# Nanobody mutations against an actinomycete oxidoreductase domain

The target is an oxidoreductase C-terminal domain-containing protein from Actinomycetes.

Target sequence: MSSPPARGPANWSYWYDSRIQFVGVPQADEIRVVWGSVDEHRFVALYRQGDRVTGALAVNGQREIMKYRMQIGRRTSWEEALEFAAKRNAAAPASA

Starting nanobody, numbered sequentially along the chain: EVQLVESGGGLVQAGGSLRLSCVASGITFPPLMMAWYRQPPGNERDWVATIVLGLLVYADSVKGRFTVSRDNAKNTLYLQMNSLEPEDTATYYCWDFDNRIWGQGTLVTVSS

This is the structural model for those sequences.
């Protein structure tokens, strides 16, 4: 008796093949995707405790998570982290 | 010994609701990442939803209708399915990233 194979064009490979990185602590009052797109399998989410950013998750966002690692180490406020993300999103290339 | 056991599947009319459970044993809860998948009869397995380090993400086809939750004390992952449609008919599987294991699945049949 065996489980069905997970191979094929099924969506599970999506997470299996992705690079997942995390900094900080995952316990959070709120978690918010602040850069990229879940649909494109390339994003960063920030983890809030109280008024501070305390964690960051990146899915295929290795360079982007580094920018938040320092903020977590400095215990940057949640509002400041969101402002940083918003400025980066406005400055990101709108197209190739 | 690591094991996932899904339950809660059954026959339900379109527009109805079901709650699926995935009970994990041999896993330190909460795990890094778990997911729900489904395999419609005669079709490939499709991703439904993931919980990763507390973040919940859903396939577009189920957003607003399905909700994932987790009870760490019971080592259980849940999938609440509302507003079910015949296209939701499938065997639903729970998956654990760390151990790369699936449960045996629970069949959901939605009739019109």
């Amino acid at each position: 008796m065996s489980s069905p194979p997970a191979r094929g064009p099924a969506n599970w490979s999506y997470w299996y093949d992705s690079r997942i990185q995390f900094v900080g602590v995952p316990q959070a009052d709120e978690i918010r995707v602040v850069w990229g797109s879940v649909d494109e399998h390339r994003f960063v989410a920030l983890y809030r405790q109280g008024d501070r950013v305390t964690g960051a998750l990146a899915v295929n966002g290795q360079r982007e998570i580094m920018k938040y690692r320092m903020q977590i180490g400095r215990r940057t406020s949640w509002e400041e982290a969101l402002e940083f993300a918003a400025k980066r999103n406005a400055a990101a290339p709108a197209s190739a | 010994e690591v094991q996932l056991v899904e339950s809660g599947g059954g026959l339900v009319q379109a527009g109805g609701s079901l709650r699926l459970s995935c009970v994990a044993s041999g896993i330190t809860f909460p795990p890094l990442m778990m997911a729900w998948y489904r395999q419609p009869p005669g079709n490939e397995r499709d991703w439904v939803a993931t919980i990763v380090l507390g973040l919940l993400v859903y396939a577009d086809s189920v957003k607003g209708r399905f909700t994932v939750s987790r009870d760490n004390a019971k080592n259980t992952l849940y999938l609440q399915m509302n507003s079910l449609e015949p296209e939701d008919t499938a065997t639903y599987y729970c998956w654990d990233f760390d151990n790369r294991i699936w449960g045996q699945g629970t069949l959901v049949t939605v009739s019109s």

All structures and binding effects described here were predicted by computation, and none was measured.

## The CDR1 and CDR2 loops

The first candidate, M33->L + L53->Y, strengthened the modelled interaction. In CDR1, L33 kept methionine's contact with target W15 and also reached I20. In CDR2, Y53 still lay against target F22 and P26 and kept its backbone hydrogen bond to Y47, while its packing moved from Y47 to L57. Either mutation may have improved the fit to this nonpolar surface. Both were carried forward as the current lead.

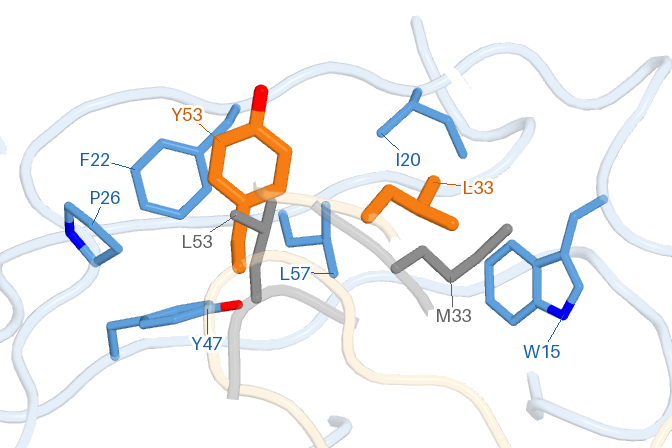
M33->L and L53->Y near target W15, I20, F22 and P26, with old side chains gray, new ones orange and target residues blue. The close-ups each come from a single predicted structure, whose polar contacts are dashed; the text goes by what most predictions agree on, which may be fewer bonds.

P31->S + V57->L was computed to be unfavorable. Neither proline nor serine at CDR1 position 31 touched the target consistently, and leucine at CDR2 position 57 met target W15 and V38 just as valine had. The contacts did not explain the loss.

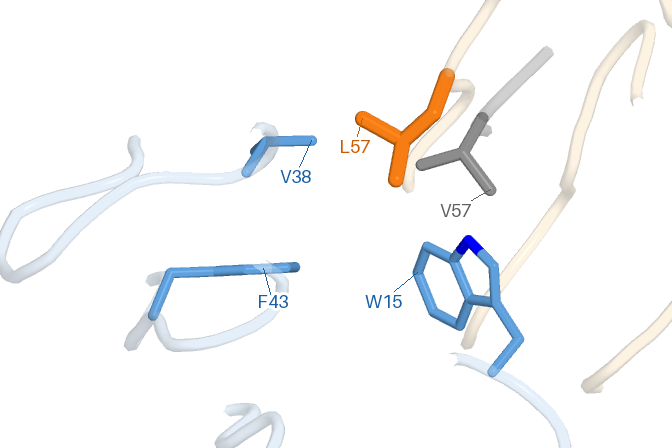
V57->L beside target W15, V38 and F43.

With T28->I + L55->F, the modelled interaction got stronger. Position 28 in CDR1 had no lasting target contact before or after. In CDR2, F55 retained leucine's contacts with target I31, F43 and L57 and added V33. The larger ring plausibly filled this hydrophobic patch better, although T28->I could have contributed indirectly. This candidate became the current lead.

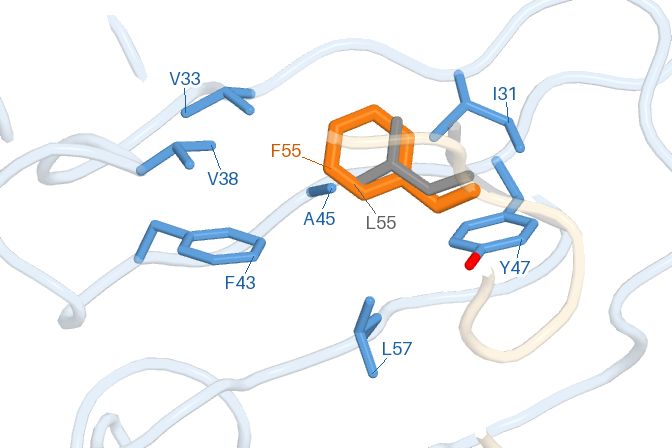
L55->F among target I31, V33, F43 and L57.

Y53->I + V57->L weakened the modelled interaction. The nanobody adopted a different pose, in which I53 kept its backbone bond but lost tyrosine's packing against target F22 and Y47, retaining P26. Binder L57 left target W15 and V38 for F43. Isoleucine may have been too short to span the surface that tyrosine covered.

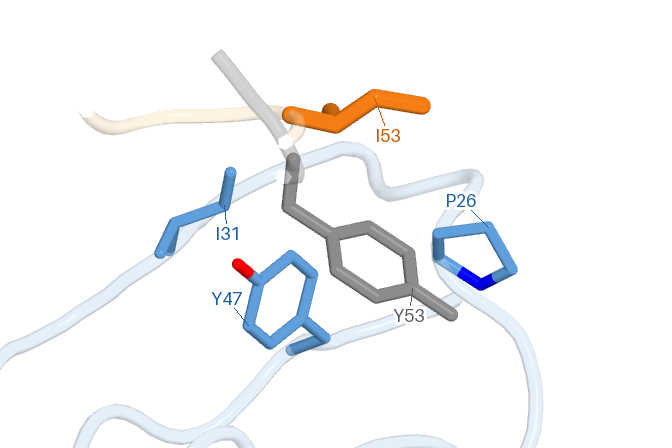
Y53->I near target P26, I31 and Y47, with the old binder laid onto the new pose.

## CDR2 around target W15 and F22

T50->I + Y53->L was computed to be strongly unfavorable. T50 in CDR2 had both touched and hydrogen-bonded to target W15, and isoleucine, lacking a hydroxyl, could only touch it. Binder L33 and V52 also lost W15, while L53 no longer rested against target Y47. A loosened hold on W15 was a plausible part of the cost.

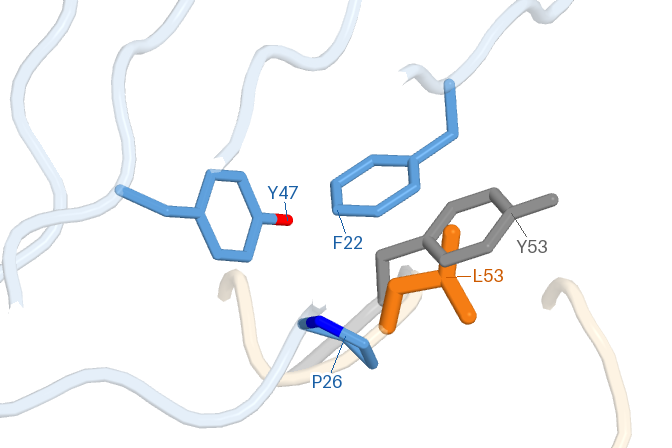
Y53->L near target F22, P26 and Y47, with the old binder laid onto the new pose.

The modelled interaction became much weaker with T50->K + F55->Y. K50 lost the hydrogen bond to target W15, and Y55 exchanged target L57 for V38. As the nanobody moved, L33 lost W15, and framework Y37 lost its bond to the target W12 backbone. A charge and a hydroxyl may both have been awkward in such nonpolar surroundings.

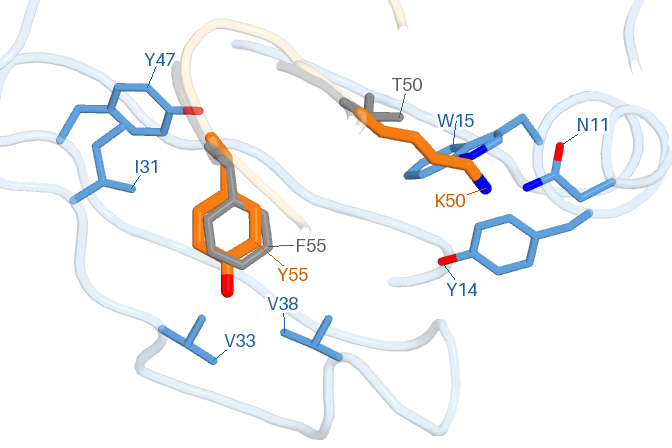
T50->K and F55->Y near target W15, I31, V33 and V38, with the old binder laid onto the new pose.

For T50->Y + Y53->Q, the computed effect was unfavorable. Y50 reached target H41 and F43 and bonded to the V38 backbone, but gave up threonine's bond to W15. Q53 lost its packing against target P26 and Y47. The nanobody repositioned, and framework W47 left target Y14 and W15, so the new contacts came at the expense of established ones.

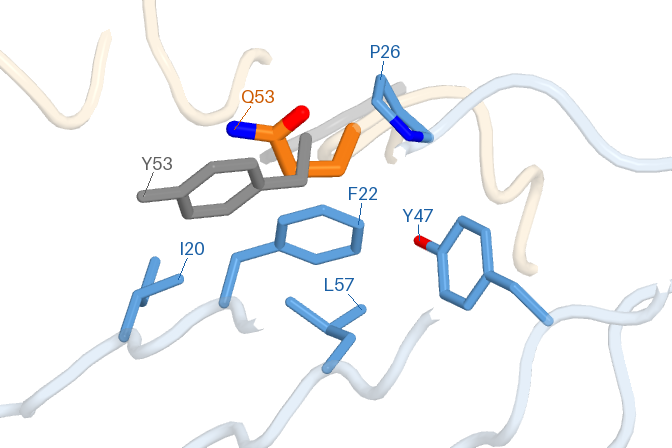
Y53->Q near target F22, P26 and Y47.

Y53->F + F55->V left the modelled interaction far weaker. F53 preserved tyrosine's contacts and added target L57, whereas the small V55 lost target I31 and V33. Binder V52 also lost its backbone bond to target Y47, and a new salt bridge from binder K63 to target D39 did not compensate. An underfilled patch at position 55 seemed the likelier cause.

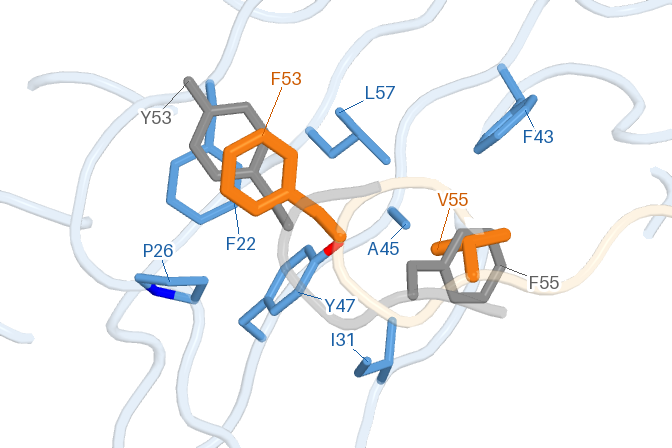
Y53->F and F55->V near target F22, P26, I31 and F43.

## CDR3 and the surface around target Y16 and I20

L33->V + R100->H was computed to be unfavorable. The shorter binder V33 lost target W15 and only grazed I20. In CDR3, R100 had lain against target Y16 and hydrogen-bonded to its backbone, but histidine made only marginal contact. Both replacements probably lacked the necessary reach.

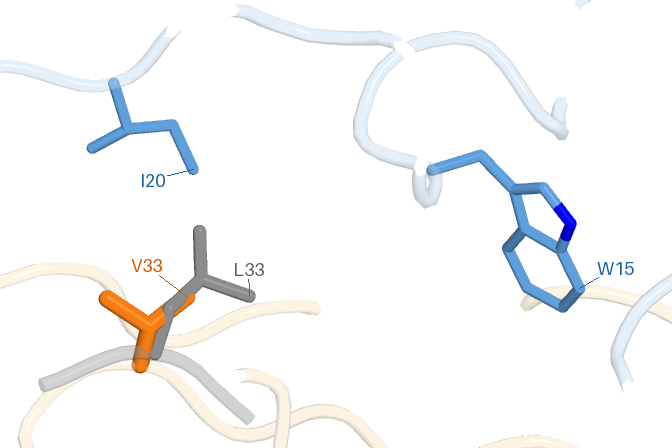
L33->V beside target W15 and I20.

V57->Y + R100->V made the modelled interaction weaker. Y57 added target F43 to valine's contacts, while V100 lost the bond to target Y16 and scarcely met that residue. The binding position changed, costing T50 its bond to target W15 and binder W47 its contacts with Y14 and W15. The bulky tyrosine may have displaced the nanobody, though the shortened position 100 could also have mattered.

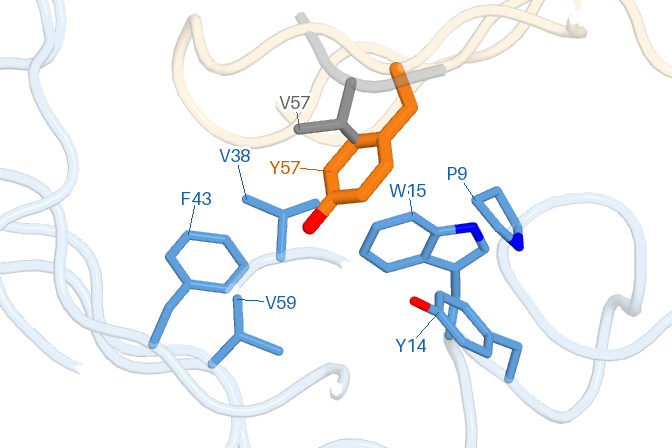
V57->Y near target W15, V38 and F43.

F97->Y + R100->K left the modelled interaction essentially unchanged. In CDR3, Y97 stayed against target I20 and gained a hydrogen bond to the S18 backbone. K100 lost arginine's bond but still lay along target Y16. The changes may have offset each other, or both may have been minor. Neither was kept.

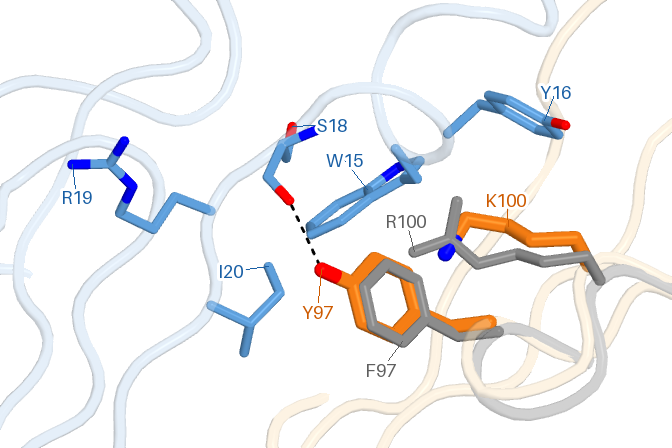
F97->Y and R100->K near target Y16, S18 and I20.

## CDR2 beside target Y47

V52->L + Y53->M was computed to be highly unfavorable. L52 added target I20 to its contacts with W15 and L57, but lost valine's backbone bond to Y47. M53 kept its own backbone bond and touched target F22 and P26, but no longer leaned on Y47. Extra bulk at 52 may have nudged the loop out of alignment.

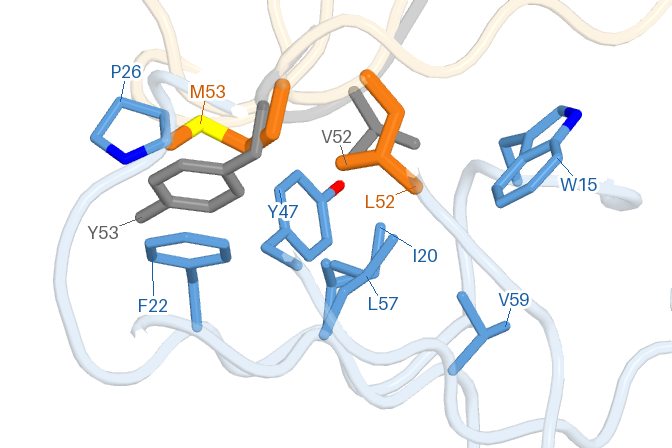
V52->L and Y53->M near target I20, F22, Y47 and L57.

A much weaker modelled interaction followed Y53->V + V57->L. V53 fell short of target F22, and binder L57 lost target V38. The nanobody settled differently, without the bonds from T50 to target W15 and from V52 to target Y47. Leucine at 57 had now featured in several weaker candidates, though never alone.

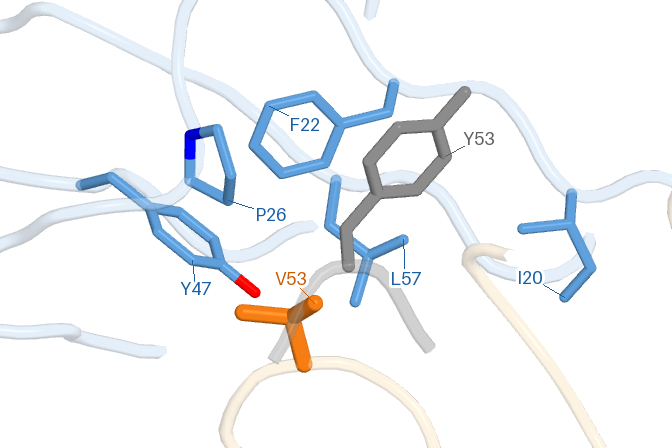
Y53->V near target F22, P26 and Y47.

## Contacts across the CDR loops

L32->K + W95->F was computed to be about neutral. L32 in CDR1 had only brushed target I20, and lysine made no persistent contact. In CDR3, F95 kept target Y16 and traded W15 for W12. Binder F97 picked up W15, perhaps compensating, although Y37 and V52 lost their hydrogen bonds to the target. The current lead stayed in place.

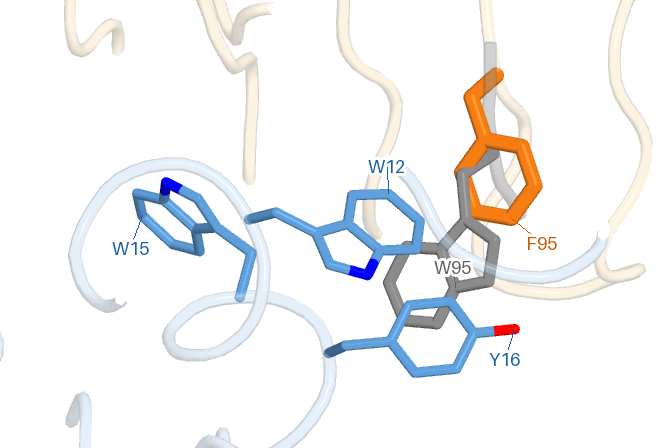
W95->F among target W12, W15 and Y16.

With L33->M + Y53->M, the modelled interaction weakened. Restoring methionine at 33 kept target W15 but lost I20, reversing the earlier gain. M53 exchanged its packing against target Y47 for L57. Binder D60 no longer sat near the similarly charged target D39, but any relief was evidently insufficient.

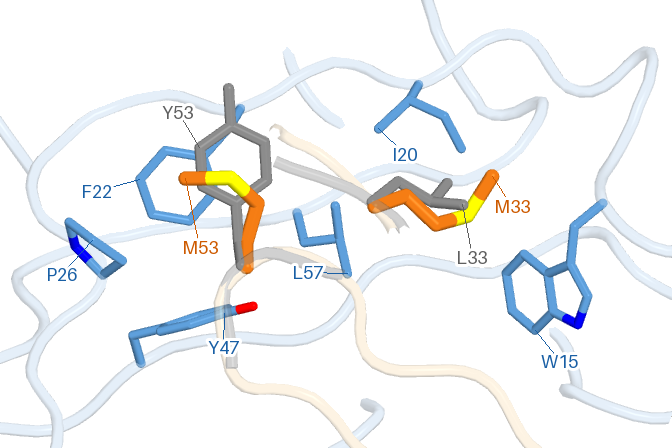
L33->M and Y53->M near target W15, I20, F22 and P26.

Y53->I + R100->N proved strongly unfavorable in the computation. I53 again lost its packing against target F22 and Y47, while N100 left Y16 and only skimmed W15. The nanobody shifted, losing the T50 and V52 hydrogen bonds. Shortening side chains in two separate loops probably left it poorly anchored.

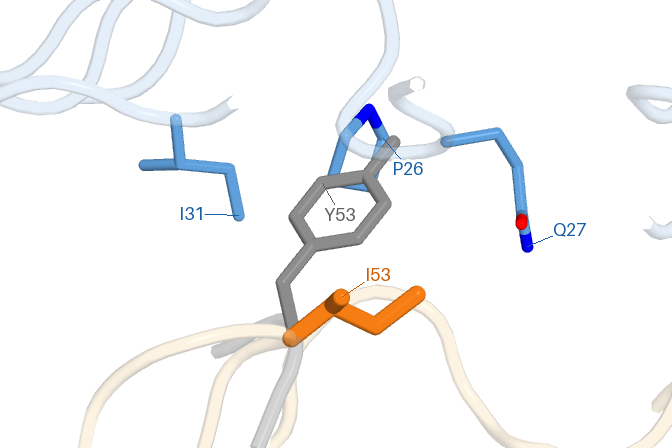
Y53->I near target P26, Q27 and I31, with the old binder laid onto the new pose.

After Y53->L + G54->Q, the modelled interaction was about as strong as before. L53 touched target F22 and L57 but lost P26 and Y47, including the backbone bond. Its CDR2 neighbor Q54, replacing a glycine that hardly reached target I31, rested against I31 and Y47 and hydrogen-bonded to Y47 and the P26 backbone. Glutamine apparently took over what position 53 surrendered. The pair was not kept.

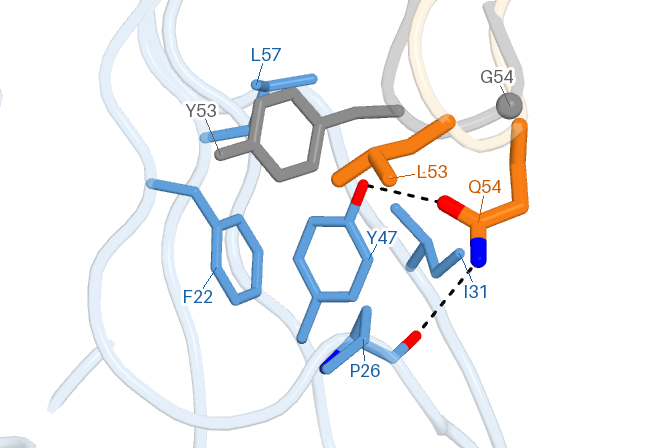
Y53->L and G54->Q near target F22, P26, I31 and Y47, with the old binder laid onto the new pose.

## The complete interface

The best design overall carried T28->I + M33->L + L53->Y + L55->F. Its modelled interaction was much stronger than the starting nanobody's, although the interface was predicted with only moderate confidence.

Final sequence: EVQLVESGGGLVQAGGSLRLSCVASGIIFPPLLMAWYRQPPGNERDWVATIVYGFLVYADSVKGRFTVSRDNAKNTLYLQMNSLEPEDTATYYCWDFDNRIWGQGTLVTVSS

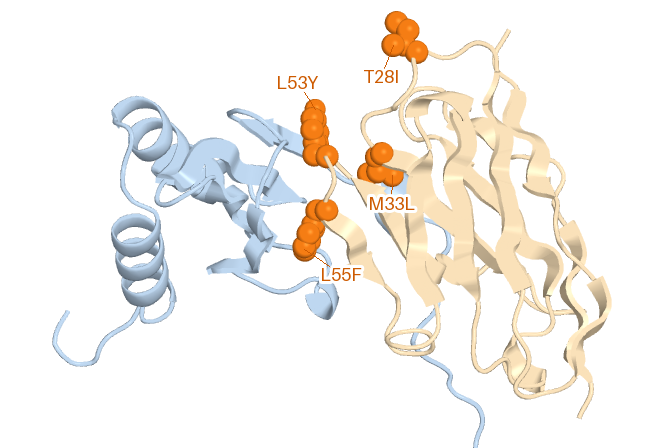
The final complex, with the target pale blue, the binder pale orange and side chains that differ from the start as orange spheres.

## What this target wants from a binder

The predictions favored broad hydrophobic coverage supported by a few hydrogen bonds. Because mutations came in pairs, the preferences at single positions remain inferences.

Target W15 was central, surrounded by binder L33, W47, T50, V52, V57 and W95. The predictions favored leucine at 33, which also reached target I20, and small, hydrogen-bonding threonine at 50. Framework Y37 and W102 covered target W12.

In CDR2, they favored phenylalanine at 55 against target I31, V33, F43 and L57, and tyrosine at 53 across F22, P26 and Y47. Leucine at 53 matched the current lead only alongside glutamine at 54. In CDR3, they favored a long side chain at 100, arginine or perhaps lysine, against target Y16, and tolerated alternative aromatics at 95 and 97.

The predictions argued against enlarging positions 50, 52 or 57, shortening 33 or 100, and placing valine or tyrosine at 55. Added contacts generally brought no predicted benefit when they came with a loosened hold on target W15 or Y47.